# A helical minibinder against an Mth938-like domain

The starting design was a 73-residue helical minibinder that lay against an exposed loop and an adjoining helix of its target, an Mth938-like domain-containing protein. Every structure and outcome described here was computed, and none was measured.

Target: MRQPPSIDAWGGGGFRVAGVWRPGSLLILDDQPRDWAVSALSDLTPEAFAEVFAAGGAVEFVLLGTGLNNALPPRPVRDALKAAGVGLEFMSTEAAARTYNVLASEGRRLAAALIAV

Starting binder: MTLKEKYLAKLDALYAFAEGEARKGGFKSEEAFEKYASRYREFRQAIIDEDSDDEEEGFTFYYRELMNIFLNQ

Predicted structure:
Amino acid sequence: MRQPPSIDAWGGGGFRVAGVWRPGSLLILDDQPRDWAVSALSDLTPEAFAEVFAAGGAVEFVLLGTGLNNALPPRPVRDALKAAGVGLEFMSTEAAARTYNVLASEGRRLAAALIAV
Amino acid sequence: MTLKEKYLAKLDALYAFAEGEARKGGFKSEEAFEKYASRYREFRQAIIDEDSDDEEEGFTFYYRELMNIFLNQ
């Protein structure tokens, strides 16, 4: 039985995931929380999604938390995900965390990539 | 008319509408309108700064997001 982690809290520069505090930005891939070395949307590049690309089609789409405000991801990032056949949904980090919890509980195979706020 | 010119005009029309609503008390506070206006200036500059005229996905985002900010304030 698949058990994706829950994002229980956000803010203060990190996230509480499955009851455990994790400082910094968060990547959830293959139902496992991972440190994500991205601190701002303006610095985001396709390389930040290397693990997603390496998953070889297992990821339907990336749910990107853009920080405090909803904001347009850089064009190279949008183009790279499109070229890899990976969907992209983006919104503020808070909205993304809430959406992840809903979609993961419904069995969707997505990656969450959340810039800490 | 270029795509940039089109979307700058759409953004400016939305802002003019919001200014009218602010004068009629359609914003919950002066602070709410100032936050809206700040986002308008940010988005307008982002369209101006874009190097290409084929970034319609981005231009559409700025217009729709400014609308959403107005509707949700």
């Amino acid at each position: 039985m698949r058990q994706p982690p829950s994002i229980d809290a956000w803010g203060g520069g990190g996230f509480r995931v499955a009851g455990v505090w994790r400082p910094g930005s968060l990547l959830i891939l293959d139902d496992q929380p991972r440190d994500w070395a991205v601190s701002a949307l303006s610095d985001l590049t396709p390389e930040a999604f290397a693990e997603v690309f390496a998953a070889g089609g297992a990821v339907e789409f990336v749910l990107l938390g853009t920080g405090l405000n909803n904001a347009l991801p850089p064009r190279p990032v949008r183009d790279a995900l499109k070229a890899a056949g990976v969907g992209l949904e983006f919104m503020s980090t808070e909205a993304a965390a809430r959406t992840y919890n809903v979609l993961a509980s419904e069995g969707r195979r997505l990656a969450a990539a959340l810039i800490a706020v | 008319m270029t795509l940039k010119e089109k979307y700058l005009a759409k953004l400016d029309a939305l802002y003019a509408f919001a200014e009218g609503e602010a004068r009629k008390g359609g914003f919950k506070s002066e602070e709410a309108f100032e936050k809206y206006a700040s986002r308008y200036r940010e988005f307008r500059q982002a369209i101006i700064d874009e190097d290409s005229d084929d970034e319609e996905e981005g231009f559409t985002f700025y217009y729709r997001e400014l609308m959403n900010i107005f509707l949700n304030q």

From binder helix 3, F61 rested against target N70, A71, L72 and F90, Y62 leaned on L72, and E65 hydrogen-bonded to N70. Binder R39, in helix 2, lay against target N69 and hydrogen-bonded to the N70 backbone. In and just after the loop between these helices, binder S52 and D54 engaged target R75, while E55 and E57 formed salt bridges with target R78.

Each candidate was compared with its parent, the best design up to that point. All swaps were in the binder.

## The contacts around target N70

The first candidate combined D to E at position 54, the loop partner of target R75, with F to L at position 61, the ring beside target N70, A71, L72 and F90. Predicted binding was far weaker, and no reliable placement emerged. Leucine may have underfilled the ring's site, or the longer acid may have misaligned the salt bridge.

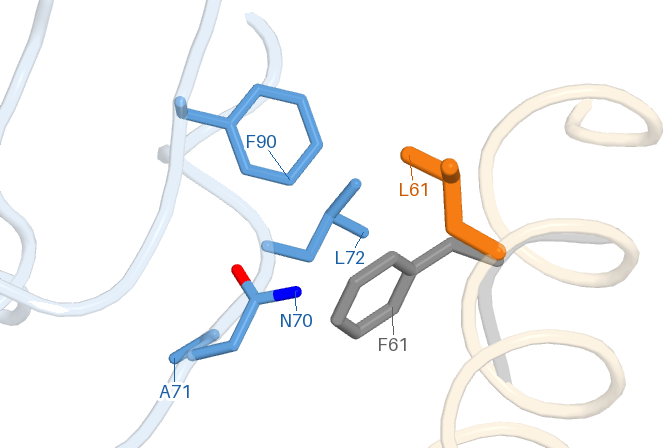
The swap F to L at position 61, laid onto the parent's pose beside target N70, A71, L72 and F90, with the old side chain gray, the new orange and the target blue. Each close-up shows one of several predicted models, with close polar atoms joined by dashes; the text counts only contacts that most of the models share.

Next came R to P at position 39 and E to M at position 65, replacing both hydrogen-bond partners of target N70. The pair was predicted to destabilize the complex greatly, leaving its arrangement uncertain. Neither new side chain is a good substitute for those bonds, and proline could also have distorted helix 2.

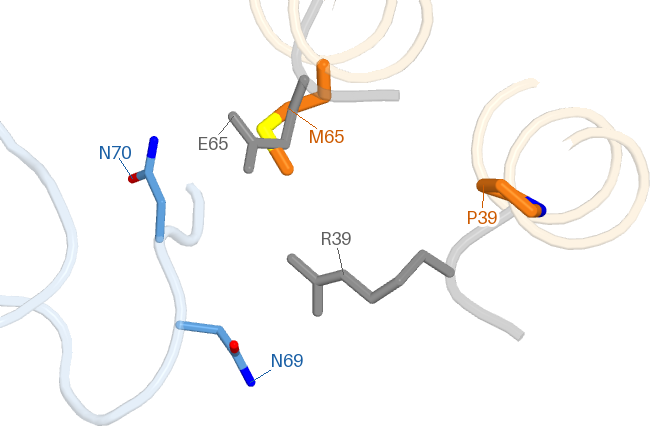
The swaps R to P at position 39 and E to M at position 65, with target N69 and N70.

E to Q at position 65 altered the same N70 partner alone. The modelled interaction became much weaker, with no dependable docking. Glutamine keeps the shape but loses the charge, suggesting that the carboxylate mattered, perhaps as a stronger acceptor for the asparagine amide.

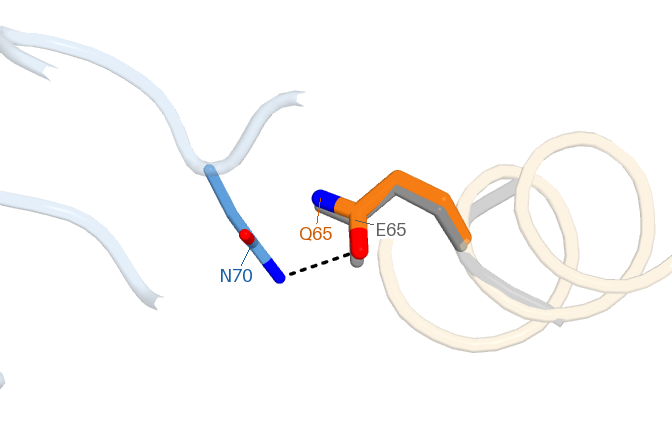
The swap E to Q at position 65, with target N70.

## The acidic loop and the surrounding helices

A to V at position 18 changed a helix 1 residue that lay away from the target. Predicted binding was essentially unchanged, and the parent was retained. Valine also stayed clear of the interface, and its extra bulk seemed to be tolerated.

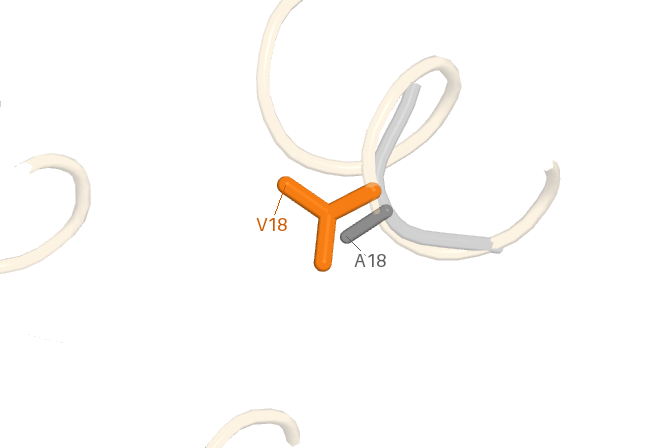
The swap A to V at position 18, with no target residue near enough to show.

In the loop, E to L at position 55 replaced an acid paired with target R78. This swap was predicted to weaken binding. Leucine found no lasting partner, although binder S52 now rested against target R75 and the D54 backbone hydrogen-bonded to it. Those gains apparently did not repay the lost salt bridge.

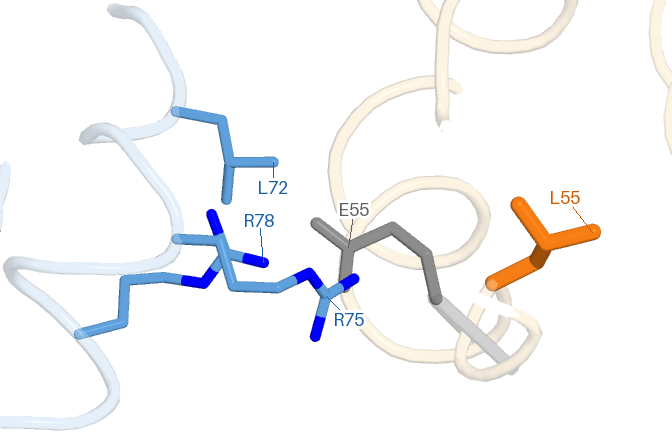
The swap E to L at position 55, with target L72, R75 and R78.

E to Y at position 50 involved a loop residue that only grazed target R75. The candidate was inferior by the score and could not be placed with confidence. So faint an original contact explained little, though losing a negative charge near the target's arginines may have contributed.

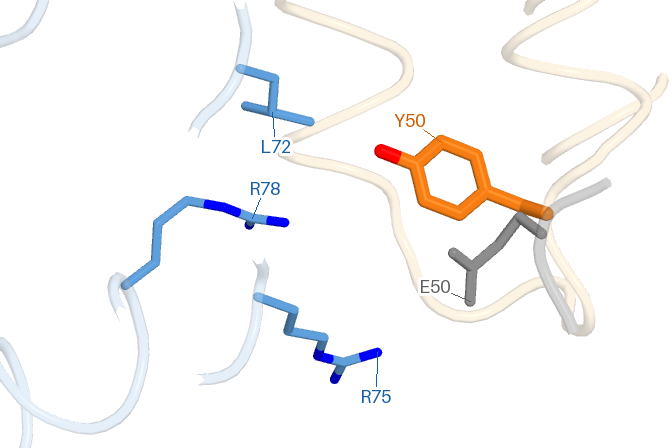
The swap E to Y at position 50, with target L72, R75 and R78.

In helix 3, Y to F at position 62, beside target L72, accompanied E to Q at position 65, the partner of N70. Predicted binding was again far weaker, and the pose was unresolved. The glutamine swap had done as much alone, so the role of the tyrosine hydroxyl remained unknown.

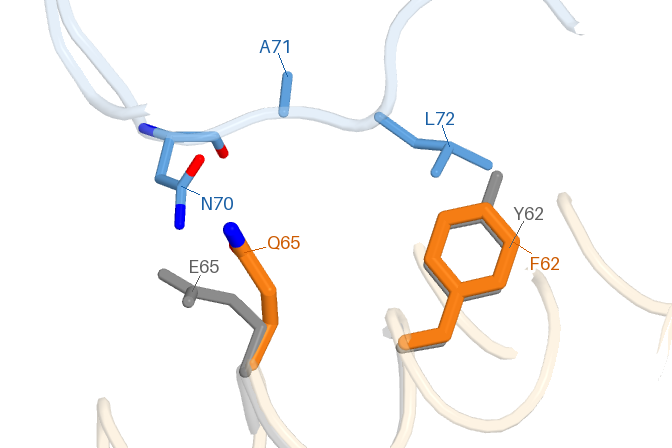
The swaps Y to F at position 62 and E to Q at position 65, laid onto the parent's pose beside target N70, A71 and L72.

S to W at position 52 and E to D at position 55 changed loop residues that had, respectively, hydrogen-bonded to target R75 and paired with R78. Together they were predicted to strengthen binding, and this candidate became the parent. W52 lay against target R75 and P76, while D55 kept the R78 salt bridge and also touched R75. An indole offers a broad face to arginine and proline, and the shorter acid may have fitted more snugly, but their contributions were not separated.

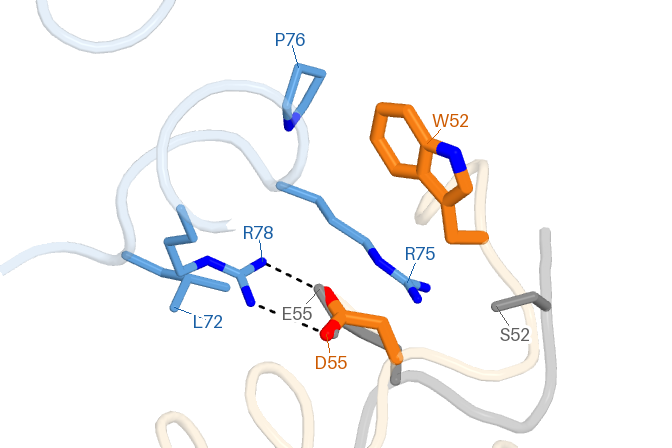
The swaps S to W at position 52 and E to D at position 55, with target L72, R75, P76 and R78.

The following candidate carried E to D at position 50 and D to P at position 51, loop sites with no persistent hold on the target in this parent. The modelled interaction grew stronger, and both swaps were carried forward. Neither new residue engaged the target, so contacts did not explain the gain. Proline may have stiffened the loop in a useful shape.

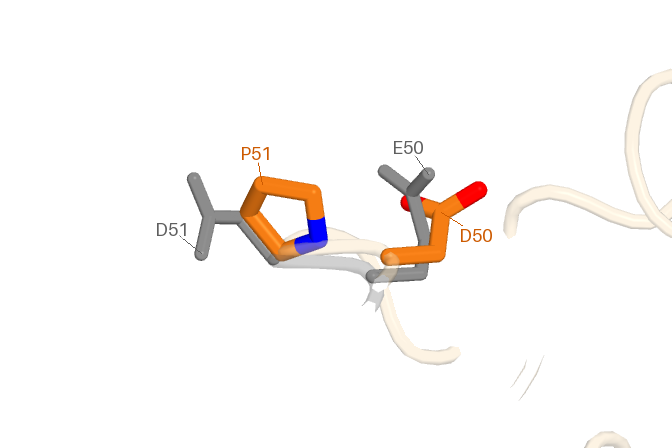
The swaps E to D at position 50 and D to P at position 51, with no target residue within range.

D to H at position 50, still off the interface, was paired with G to Q at position 58, a helix 3 site that brushed target L72 and R78. This candidate was markedly inferior by the score. H50 stayed apart from the target, Q58 pressed against L72, and binder E57 gained close contact with L72 and R78. However, binder D55 came away from R75, Y62 left L72, and E65 lost its hydrogen bond to N70. A side chain in place of glycine may have shifted the helix, though the histidine could have shared the blame.

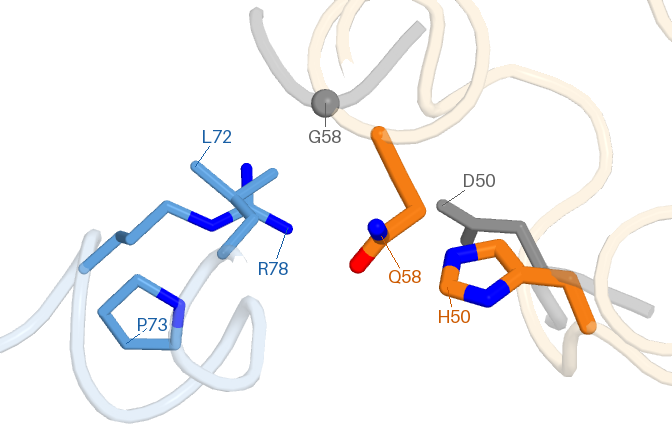
The swaps D to H at position 50 and G to Q at position 58, with target L72, P73 and R78.

## Helix 3 across target L72

Y to N at position 62 and E to F at position 65 replaced residues that met target L72 and N70, respectively. The swaps were predicted to weaken binding severely, and no convincing complex formed. A small polar group probably covered the leucine poorly, while phenylalanine could not supply the hydrogen bond.

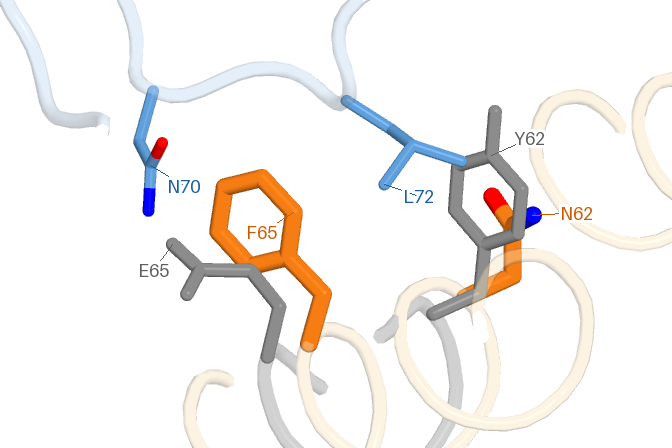
The swaps Y to N at position 62 and E to F at position 65, with target N70 and L72.

Another candidate joined E to I at position 57, a salt-bridge partner of target R78, with Y to E at position 62, over L72. The modelled interaction was far weaker, and the binder's position became uncertain. Either mismatch could have been responsible: a hydrocarbon facing an arginine, or a charge facing a leucine.

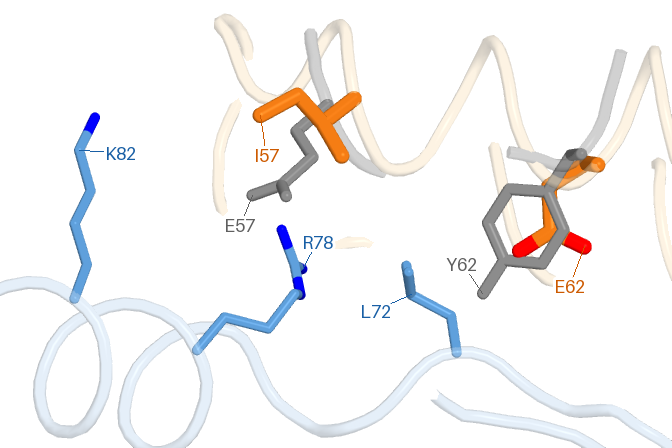
The swaps E to I at position 57 and Y to E at position 62, with target L72, R78 and K82.

R to V at position 39, which in this parent touched only target N69, came with F to Y at position 61, the ring against N70, A71, L72 and F90. A large destabilization of the complex was predicted. V39 fell out of contact, Y61 retained only L72 and F90, and binder E65 lost hold of N70. The added hydroxyl may have displaced the target loop, or valine may have been too short to support it.

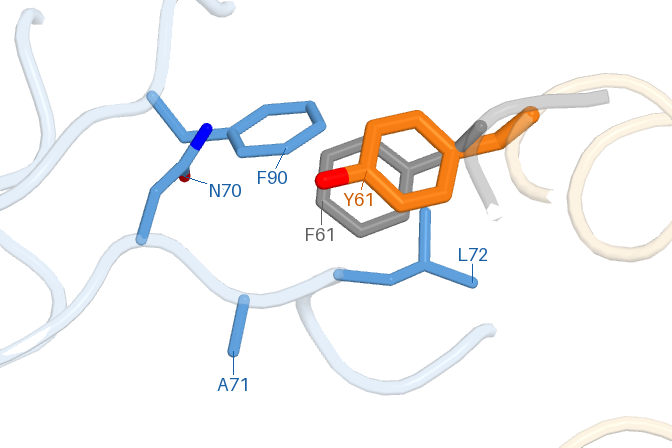
The swap F to Y at position 61, with target N70, A71, L72 and F90.

## Helices 1 and 2 and the loop near target R75

A to G at position 46 altered a helix 2 residue outside the interface. Predicted binding was stronger, making this candidate the new parent. Glycine did not engage the target, but binder R39 regained its hydrogen bond to the N70 backbone. Removing the methyl group may have let helix 2 settle slightly differently.

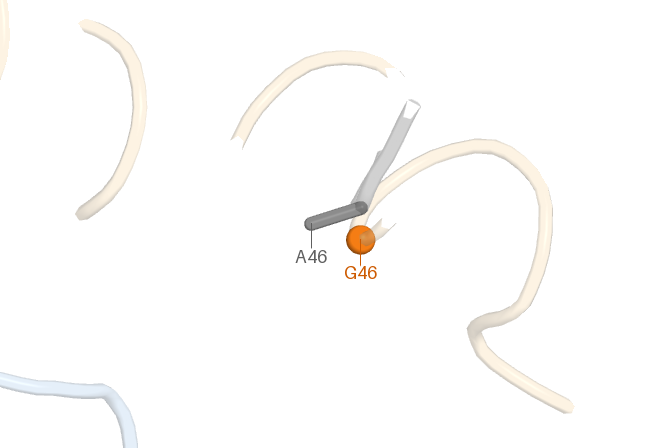
The swap A to G at position 46, with no target residue close enough to draw.

F to L at position 17, in helix 1, was combined with P to D at position 51, in the loop, where neither old residue held the target. The result was inferior by the score. The replacements also stayed off the interface, so the cause was probably indirect, perhaps looser internal packing or a more flexible loop.

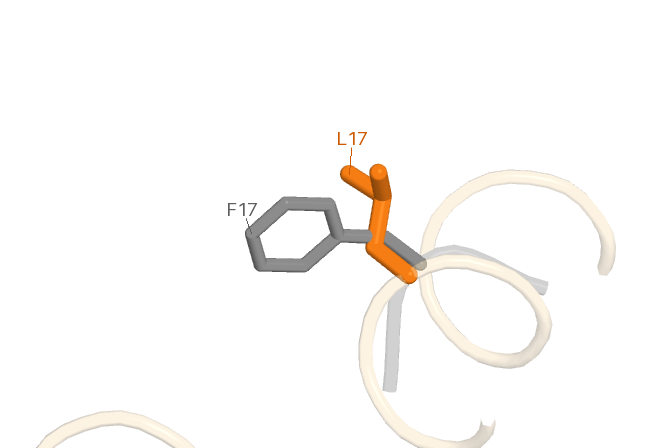
The swap F to L at position 17, with no target residue nearby to show.

W to Q at position 52 replaced the ring lying against target R75 and P76. The modelled interaction weakened, and the parent stood. Glutamine kept neither contact, which supported the idea that a broad aromatic face suited this patch.

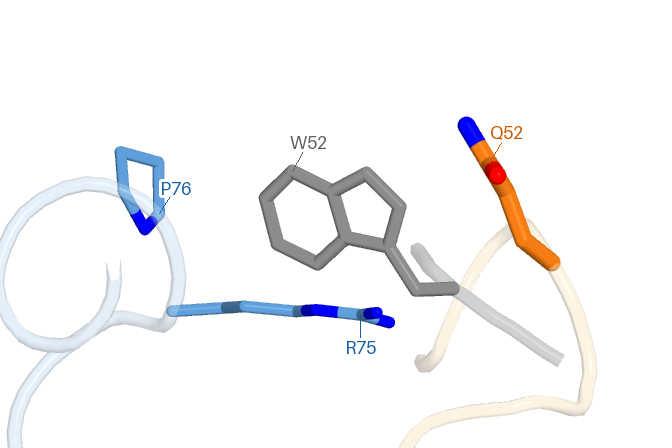
The swap W to Q at position 52, with target R75 and P76.

## The surface the target presented

The best design overall was the candidate with glycine at position 46, which also inherited D50, P51, W52 and D55. It was far superior to the start by the score, and its interface was modelled with confidence.

Final binder: MTLKEKYLAKLDALYAFAEGEARKGGFKSEEAFEKYASRYREFRQGIIDDPWDDDEEGFTFYYRELMNIFLNQ

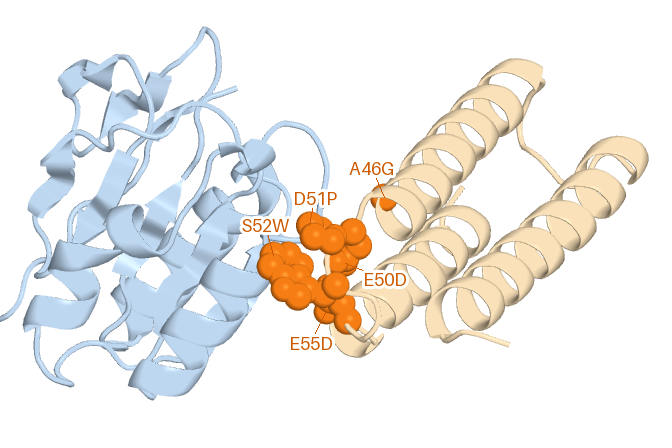
The final complex, with the target pale blue, the binder pale orange and side chains that differ from the start as orange spheres.

Along the target loop from N69 to L72, the predictions favored binder F61 reaching toward F90, Y62 covering L72, and E65 and R39 hydrogen-bonding to N70. The case for glutamate at position 65 was the clearest, since the other three were changed only in pairs. At target R75, P76 and R78, they favored an aromatic face at binder position 52 among acids at 54, 55 and 57. Away from direct contact, they favored glycine at 46 and the combination of D50 and P51.

By the same predictions, the changes to avoid were neutralizing position 65, making 55 hydrophobic and trading W52 for glutamine. Paired swaps also argued, less directly, against disturbing R39, E57 or the helix 3 rings, and against adding bulk at position 58.